An arginine on one helix of calmodulin-like protein 4 from Cyclostomata marked this binding site, a positive charge on a surface otherwise rich in glutamates and hydrophobic side chains.

The target sequence was: MANLLSQQDINEYKECFSLHDARARGRVPAAELLTIMRCLGACPTPAEADAHLRAHSIGRSGELDFSTFLAIMHAQRQRERPEREILAAFRALDPRRRGFVTAAELRGKLTRMGERMRPSEVDEMLREANVPAQGVVRYEAFVASVLLPAPDYK

The starting design, a helical minibinder of 92 residues, was: SDDEDAADDAAIAALLQQIFDILGSAEEDRLADLRQALRRALEARAGEGGDEVEELTISFLAYSLRLARMQRRGYRPFQQLFAIRRRMRRRR

Here is the predicted structure of the unmutated complex.
């Protein structure tokens, strides 16, 4: 659950913010917002970043302080739902609501359609999630195992 | 600890920024585009599955899983940029 910011998160946010605060005035250019957010692991689009600035009455040539940046990061983190979006895609492939797709079906679709992942890439992904080739992908658990945990930064 | 090389450190950071702009933002922008295209296709064909909707669903899923896996394996260009710039700031 990312509804609350930990002390460690706030410290990391402030450190990143300060790297973009060239004059050490406690403010960063609004034009840097998208980059700073991405450096801290958020995935805003340019349109979402612009909407955040508008919500705080900050023009594109303006600046924002750290407390405003924190509010923006909190709002963005609550809005981001990558786990939910991936689950929705799996559910679209499972209209009978079985809660799974077979490994063979998933492999076949991922390698033959759309972006056409390489077979070795799909096989490695399934192996990392402990899904046997003749097994099933219980996609709620599968998505959790693929998305979490993130590697540590050092 | 040669502080006349601060300009070299800035040039390295700028080069890394250019690389991250190409690699990192392109993938995130691609994912956003696929998300938007899928949403539009689903809205236009309210409840009727078609080859186009399935194709977009698979493309979105493939790209989402690939990106998540890359991030789990440590490919995080913007976070790497942050880590590099933090390290440069802390060196004296």
């Amino acid at each position: 659950m990312a509804n609350l910011l930990s002390q460690q998160d706030i410290n990391e946010y402030k450190e990143c913010f300060s790297l973009h605060d060239a004059r050490a005035r406690g403010r960063v250019p609004a034009a840097e917002l998208l980059t700073i957010m991405r450096c801290l692991g958020a995935c805003p689009t340019p349109a979402e970043a612009d909407a955040h600035l508008r919500a705080h009455s900050i023009g594109r040539s303006g600046e924002l302080d750290f407390s405003t940046f924190l509010a923006i990061m909190h709002a963005q983190r609550q809005r981001e739902r990558p786990e939910r979006e991936i689950l929705a895609a799996f559910r679209a492939l499972d209209p009978r609501r079985r809660g799974f797709v077979t490994a063979a079906e998933l492999r076949g679709k991922l390698t033959r359609m759309g972006e056409r992942m390489r077979p070795s890439e799909v096989d490695e992904m399934l192996r990392e999630a402990n899904v046997p080739a003749q097994g099933v992908v219980r996609y709620e658990a599968f998505v959790a195992s693929v998305l979490l945990p993130a590697p540590d930064y050092k | 600890s040669d502080d006349e090389d601060a300009a070299d450190d800035a040039a390295i950071a700028a080069l890394l920024q250019q690389i991250f702009d190409i690699l990192g933002s392109a993938e995130e922008d691609r994912l956003a585009d696929l998300r938007q295209a899928l949403r539009r296709a689903l809205e236009a064909r309210a409840g009727e599955g078609g080859d186009e909707v399935e194709e977009l669903t698979i493309s979105f899923l493939a790209y989402s899983l690939r990106l998540a896996r890359m991030q789990r394996r440590g490919y995080r260009p913007f976070q790497q940029l942050f880590a590099i710039r933090r390290r440069m700031r802390r060196r004296r």

That arginine, target Arg38, faced the binder's second helix, while the long third helix supplied most of the interface. All structures and binding changes here were computed from a model's assessment of each interface, not measured. Each candidate was compared with the baseline, the best design up to that point.

The first candidate, I58V in the third helix, left predicted binding about the same. Binder Ile58 had nestled among target Leu93, Lys109, Leu110 and Met113. Valine, a carbon shorter, lost Leu93 but held the rest, and binder Ser59 gained a hydrogen bond to the backbone of target Glu115. The pocket seemed to tolerate the trim, and the baseline kept isoleucine.

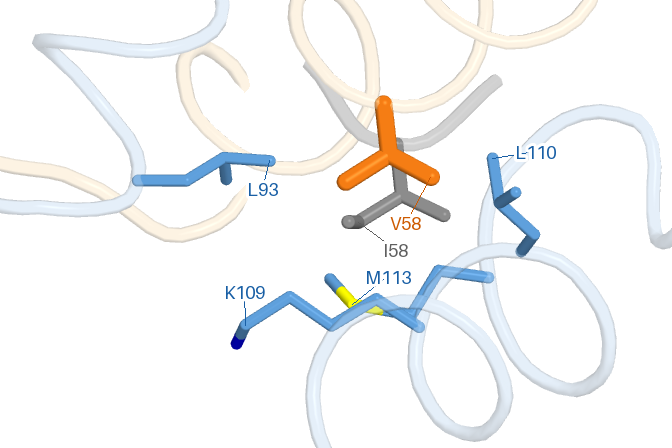
I58V is shown with the old side chain in gray, the new one in orange, and target Leu93, Lys109, Leu110 and Met113 in blue. In every panel, a dashed line is a polar contact in that particular model; the text follows the consensus of the predictions, so the two can differ.

F60N, on the same helix, was predicted to bind worse and was dropped. The phenylalanine had rested against target Glu85, Ile86 and Ala89. A small polar amide would probably cover that surface poorly, although the variant could not be placed reliably enough to tell.

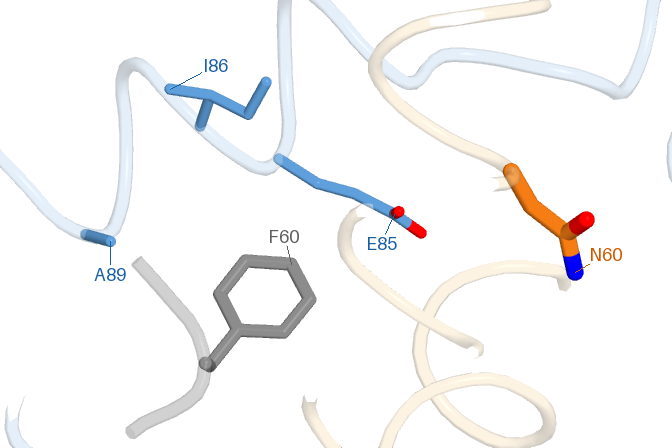
F60N is laid onto the earlier pose beside target Glu85, Ile86 and Ala89.

With R90K, near the binder's C terminus, predicted affinity was essentially unchanged. The arginine had formed a salt bridge with target Glu15, whereas lysine found no lasting partner. That bridge apparently contributed little, and the baseline stood.

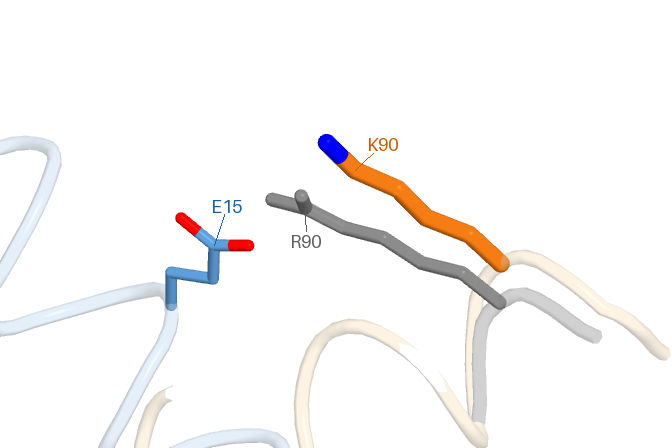
R90K is shown with target Glu15.

R73K, in the third helix, was computed to be neutral and was not adopted. Binder Arg73 had paired with target Glu124 and Glu128, while lysine only grazed Glu128. Ion pairs at a protein surface compete with water, which may be why losing these mattered so little.

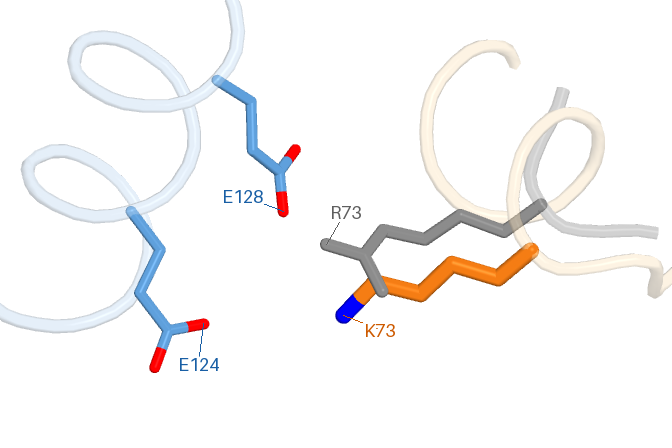
R73K appears beside target Glu124 and Glu128.

The next candidate combined I58A, R72V and R89E along the third helix, and predicted binding was weaker. In the baseline, binder Ile58 occupied its pocket, Arg72 touched target Val146 and hydrogen-bonded to the backbone of target Ser145, and Arg89 lay against target Leu19. Lost packing or the charge reversal could have been responsible, but the modelled complex was uncertain and no single mutation could be blamed. None was kept.

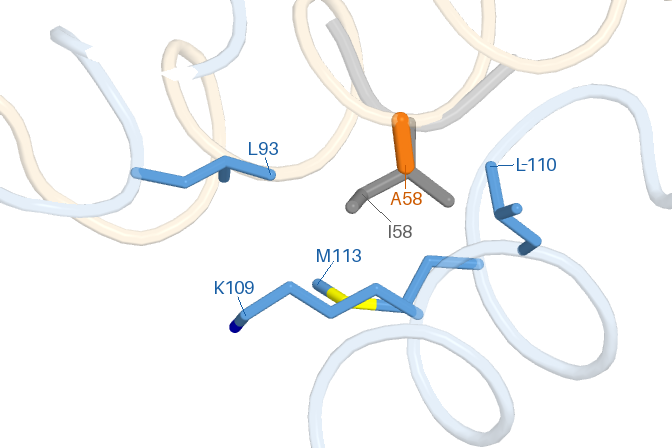
I58A is shown among target Leu93, Lys109, Leu110 and Met113.

With F20R, E28F and E55Y, one in each helix, predicted affinity rose sharply. Binder Phe20 had lacked a stable contact, but arginine there formed a salt bridge with target Glu32. Binder Phe28 lay against target Arg38, as the glutamate had, and also reached Cys43. Binder Tyr55 gave up a hydrogen bond to the backbone of target Gly114 and rested on Gly114 and Glu115.

The binder also shifted, bringing its Leu23 against target Arg38 and Cys39, with a backbone hydrogen bond to the arginine. Some third-helix contacts lapsed, including the bridge from binder Arg73 to target Glu128. Recruiting the first helix was a plausible source of the gain, but the credit belonged to the set, which became the baseline.

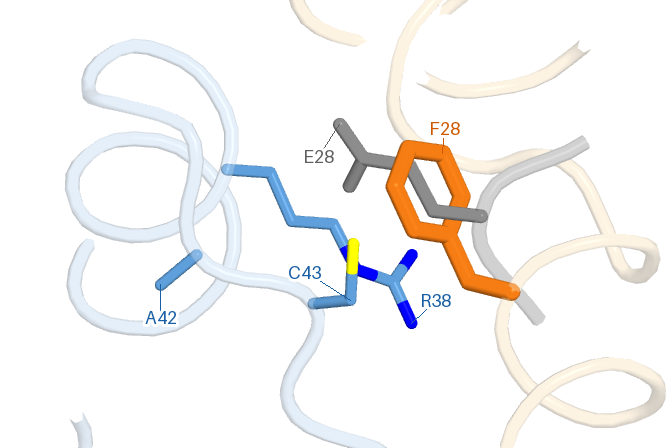
E28F is shown with target Arg38, Ala42 and Cys43.

R35G, in the second helix, was computed to be favorable and was carried forward. It removed a salt bridge to target Glu85, and glycine offered no contact in its place. Nearby, however, binder Asp29 settled against target Pro46, and binder Ala32 and Gln36 against target Thr45, while contacts with target Cys43 and Glu115 were lost. Removing the long side chain may have let the helix sit better against that target loop.

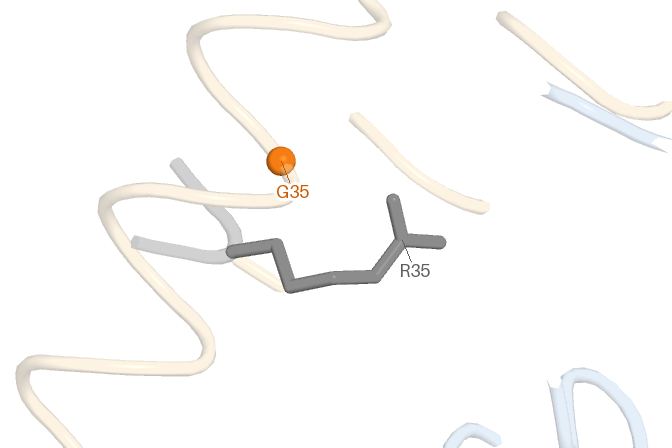
R35G is shown with the old binder laid onto the new pose and no target residue near enough to draw.

D29E, in the same helix, was predicted to bind far worse, so aspartate stayed. Binder Asp29 had made a salt bridge with target Arg38. Glutamate carried the same charge but lost the bridge and lay against target Thr45 and Pro46. Binder Ala32 and Gln36 came away from Thr45, and Gln36 lost its hydrogen bond to target Glu48. The extra methylene seemed too much for this spot.

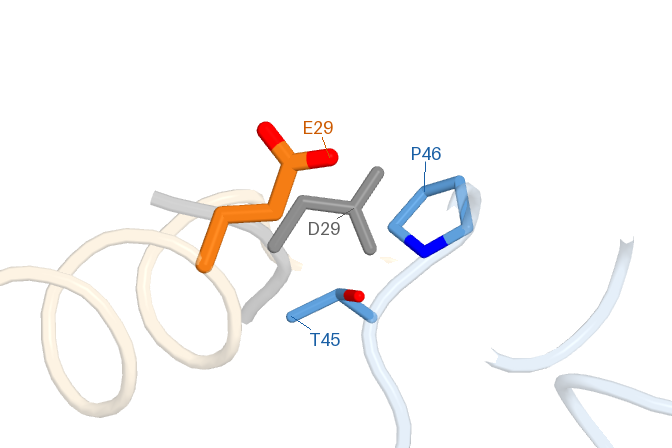
D29E is shown near target Thr45 and Pro46, with the old binder laid onto the new pose.

For Q71Y, midway along the third helix, predicted affinity fell steeply. The glutamine had hydrogen-bonded to the backbone of target Arg38 and Ala42. Tyrosine bonded instead to the backbone of target Cys39 and Gly41 and packed broadly, but binder Arg72 and Tyr75 lost their hydrogen bonds to target Leu147 and Glu12, respectively. The bulky ring probably made its contacts at its neighbors' expense, and it was rejected.

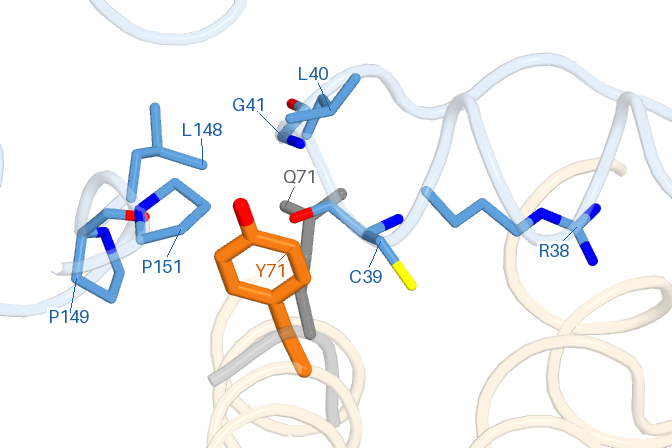
Q71Y is shown with surrounding target residues including Arg38, Cys39, Gly41 and Pro149.

L81P, further along that helix, was computed to be strongly unfavorable and was discarded. Leucine had leaned on target Leu19, whereas proline merely brushed target Cys39. The binder moved, gaining second-helix contacts but losing the bonds from its Gln71 to the target backbone. Proline lacks the amide hydrogen that a helix relies on, so a distorted helix was a likely cause.

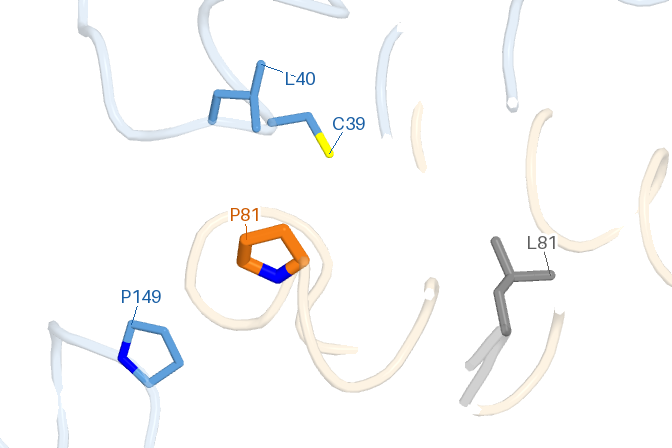
L81P is shown near target Cys39, Leu40 and Pro149, with the old binder laid onto the new pose.

Combining F28E in the second helix with Y63L and Q71M in the third made predicted binding much weaker. Binder Phe28 had lain against target Arg38, Tyr63 had only skimmed target Glu115, and Gln71 had bonded to the target backbone. Methionine cannot reproduce those amide bonds, but no dependable structure emerged and the three effects could not be separated. The baseline was retained.

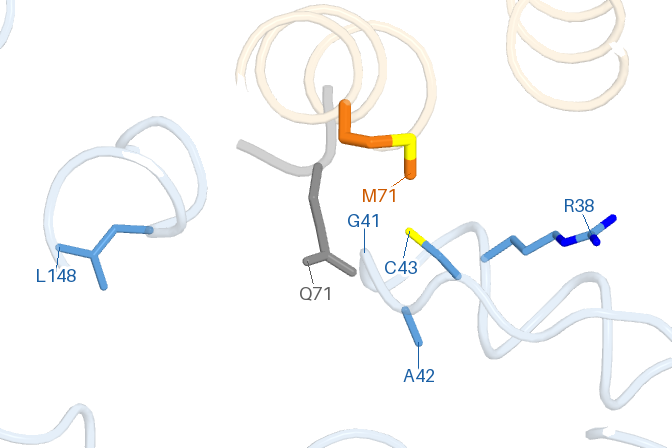
Q71M appears with target Arg38, Gly41, Ala42, Cys43 and Leu148.

D29S, in the second helix, was predicted to bind about as well as the baseline and did not replace it. Serine exchanged the salt bridge to target Arg38 for a hydrogen bond and stayed against target Pro46. Taken with D29E, this suggested that a short side chain able to engage the arginine mattered more than negative charge.

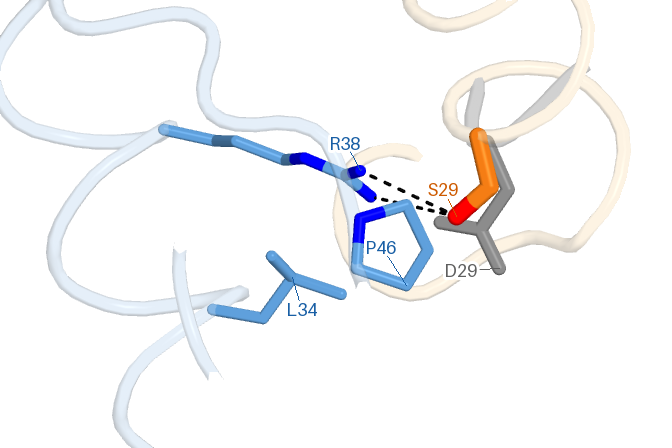
D29S is shown with target Leu34, Arg38 and Pro46.

Y55E restored the starting residue early in the third helix, and predicted affinity held level. Tyrosine had rested on target Gly114; glutamate hydrogen-bonded to that residue's backbone and touched target Met113. Tyrosine stayed, but its apparent dispensability pointed to F20R, E28F or both as the source of the earlier gain.

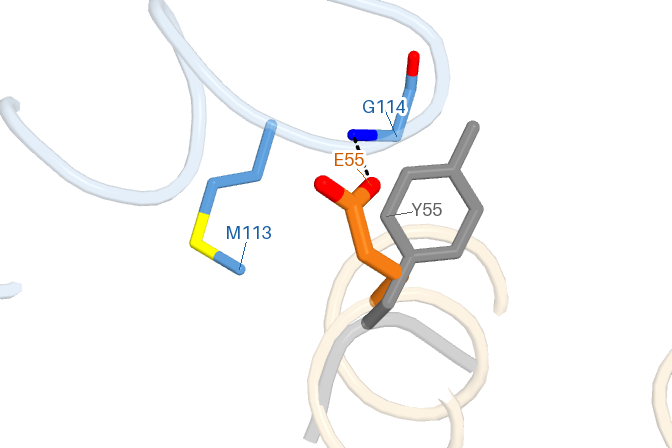
Y55E is shown beside target Met113 and Gly114.

With L81I, in the third helix, predicted binding was stronger, and the mutation entered the baseline. Both side chains contacted target Leu19, and binder Arg85 gained packing against target Glu15. Isoleucine, unlike proline, preserves helical hydrogen bonding, and its branching may have fitted better than leucine's, though the contacts explained little of the gain.

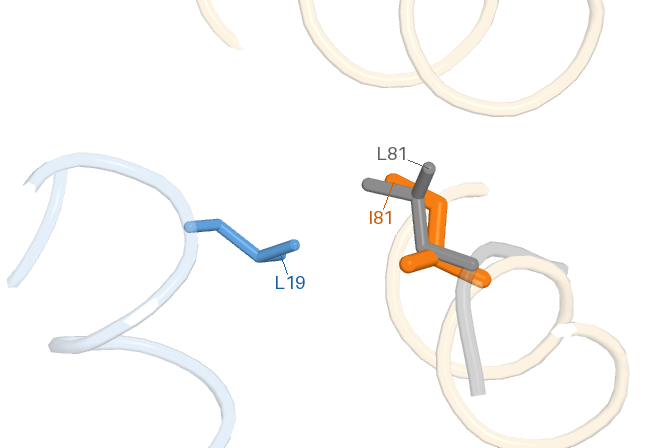
L81I is shown with target Leu19.

A candidate carrying A62I, R69Y and Q71Y, all in the third helix, was predicted to bind far worse and was set aside. Binder Ile62 added target Leu110 and Arg116 to the alanine's contact with Met117. Binder Tyr69 stayed on target Met125 but forfeited the salt bridges to Glu124 and Glu128, and binder Tyr71 touched target Gly41 without the glutamine's hydrogen bonds. Q71Y had been very unfavorable alone and might have sufficed here, leaving the other two unresolved.

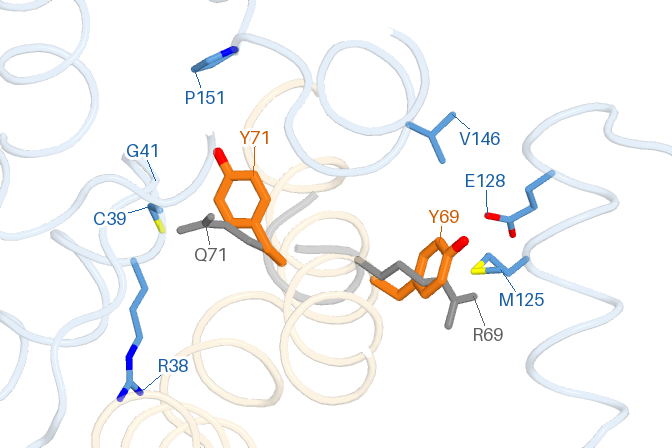
Q71Y and R69Y are shown with target residues including Arg38, Gly41, Met125 and Glu128.

I58V, made on the current baseline, was computed to be neutral. This time valine reached target Leu93, Lys109, Leu110 and Met113, just as isoleucine did. The pocket appeared to accept either branched side chain, and isoleucine remained.

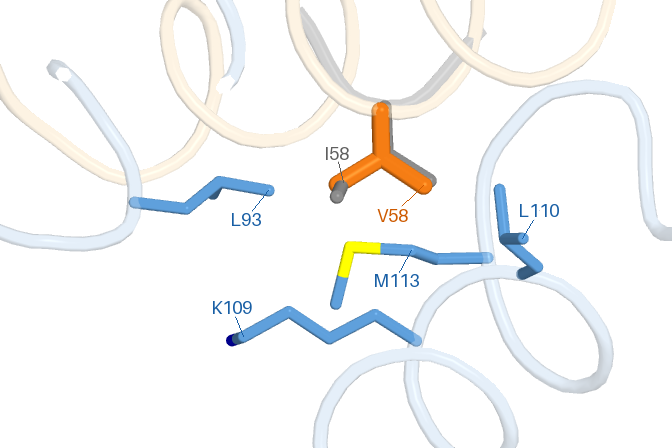
I58V is shown amid target Leu93, Lys109, Leu110 and Met113.

The best design of the series carried F20R, E28F, R35G, E55Y and L81I, and was predicted to bind far better than the start.

Its sequence was: SDDEDAADDAAIAALLQQIRDILGSAEFDRLADLGQALRRALEARAGEGGDEVEYLTISFLAYSLRLARMQRRGYRPFQQIFAIRRRMRRRR

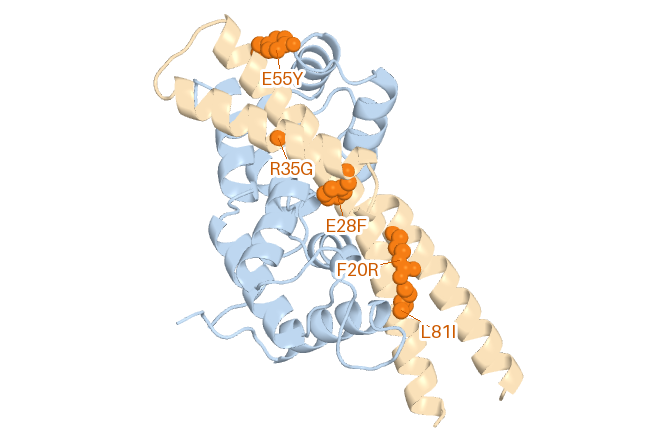
The whole final complex is shown with the target in pale blue, the binder in pale orange, and side chains that differ from the start as orange spheres.

Overall, the predictions favored a long helix laying nonpolar side chains across the target's hydrophobic surfaces. Binder position 58 took isoleucine or valine beside target Leu110 and Met113, position 60 preferred phenylalanine to asparagine, and position 81 did best with isoleucine against target Leu19. Binder Leu61, Leu65 and Phe78 extended this face, though they were never varied. Complementary charges bordered it, with binder Arg20, Arg66 and Arg69 meeting target glutamates, although none was tested alone and the starting bridges from binder Arg73 and Arg90 seemed dispensable.

Around target Arg38, the predictions favored a close fit: aspartate or serine at binder position 29, glutamine at 71 to bond with the target backbone, glycine over arginine at 35, and a pose with binder Leu23 and Phe28 against the arginine. They counted against lengthening position 29 to glutamate, putting tyrosine at 71, replacing the ring at 60 with a small polar group, or interrupting the long helix with proline at 81.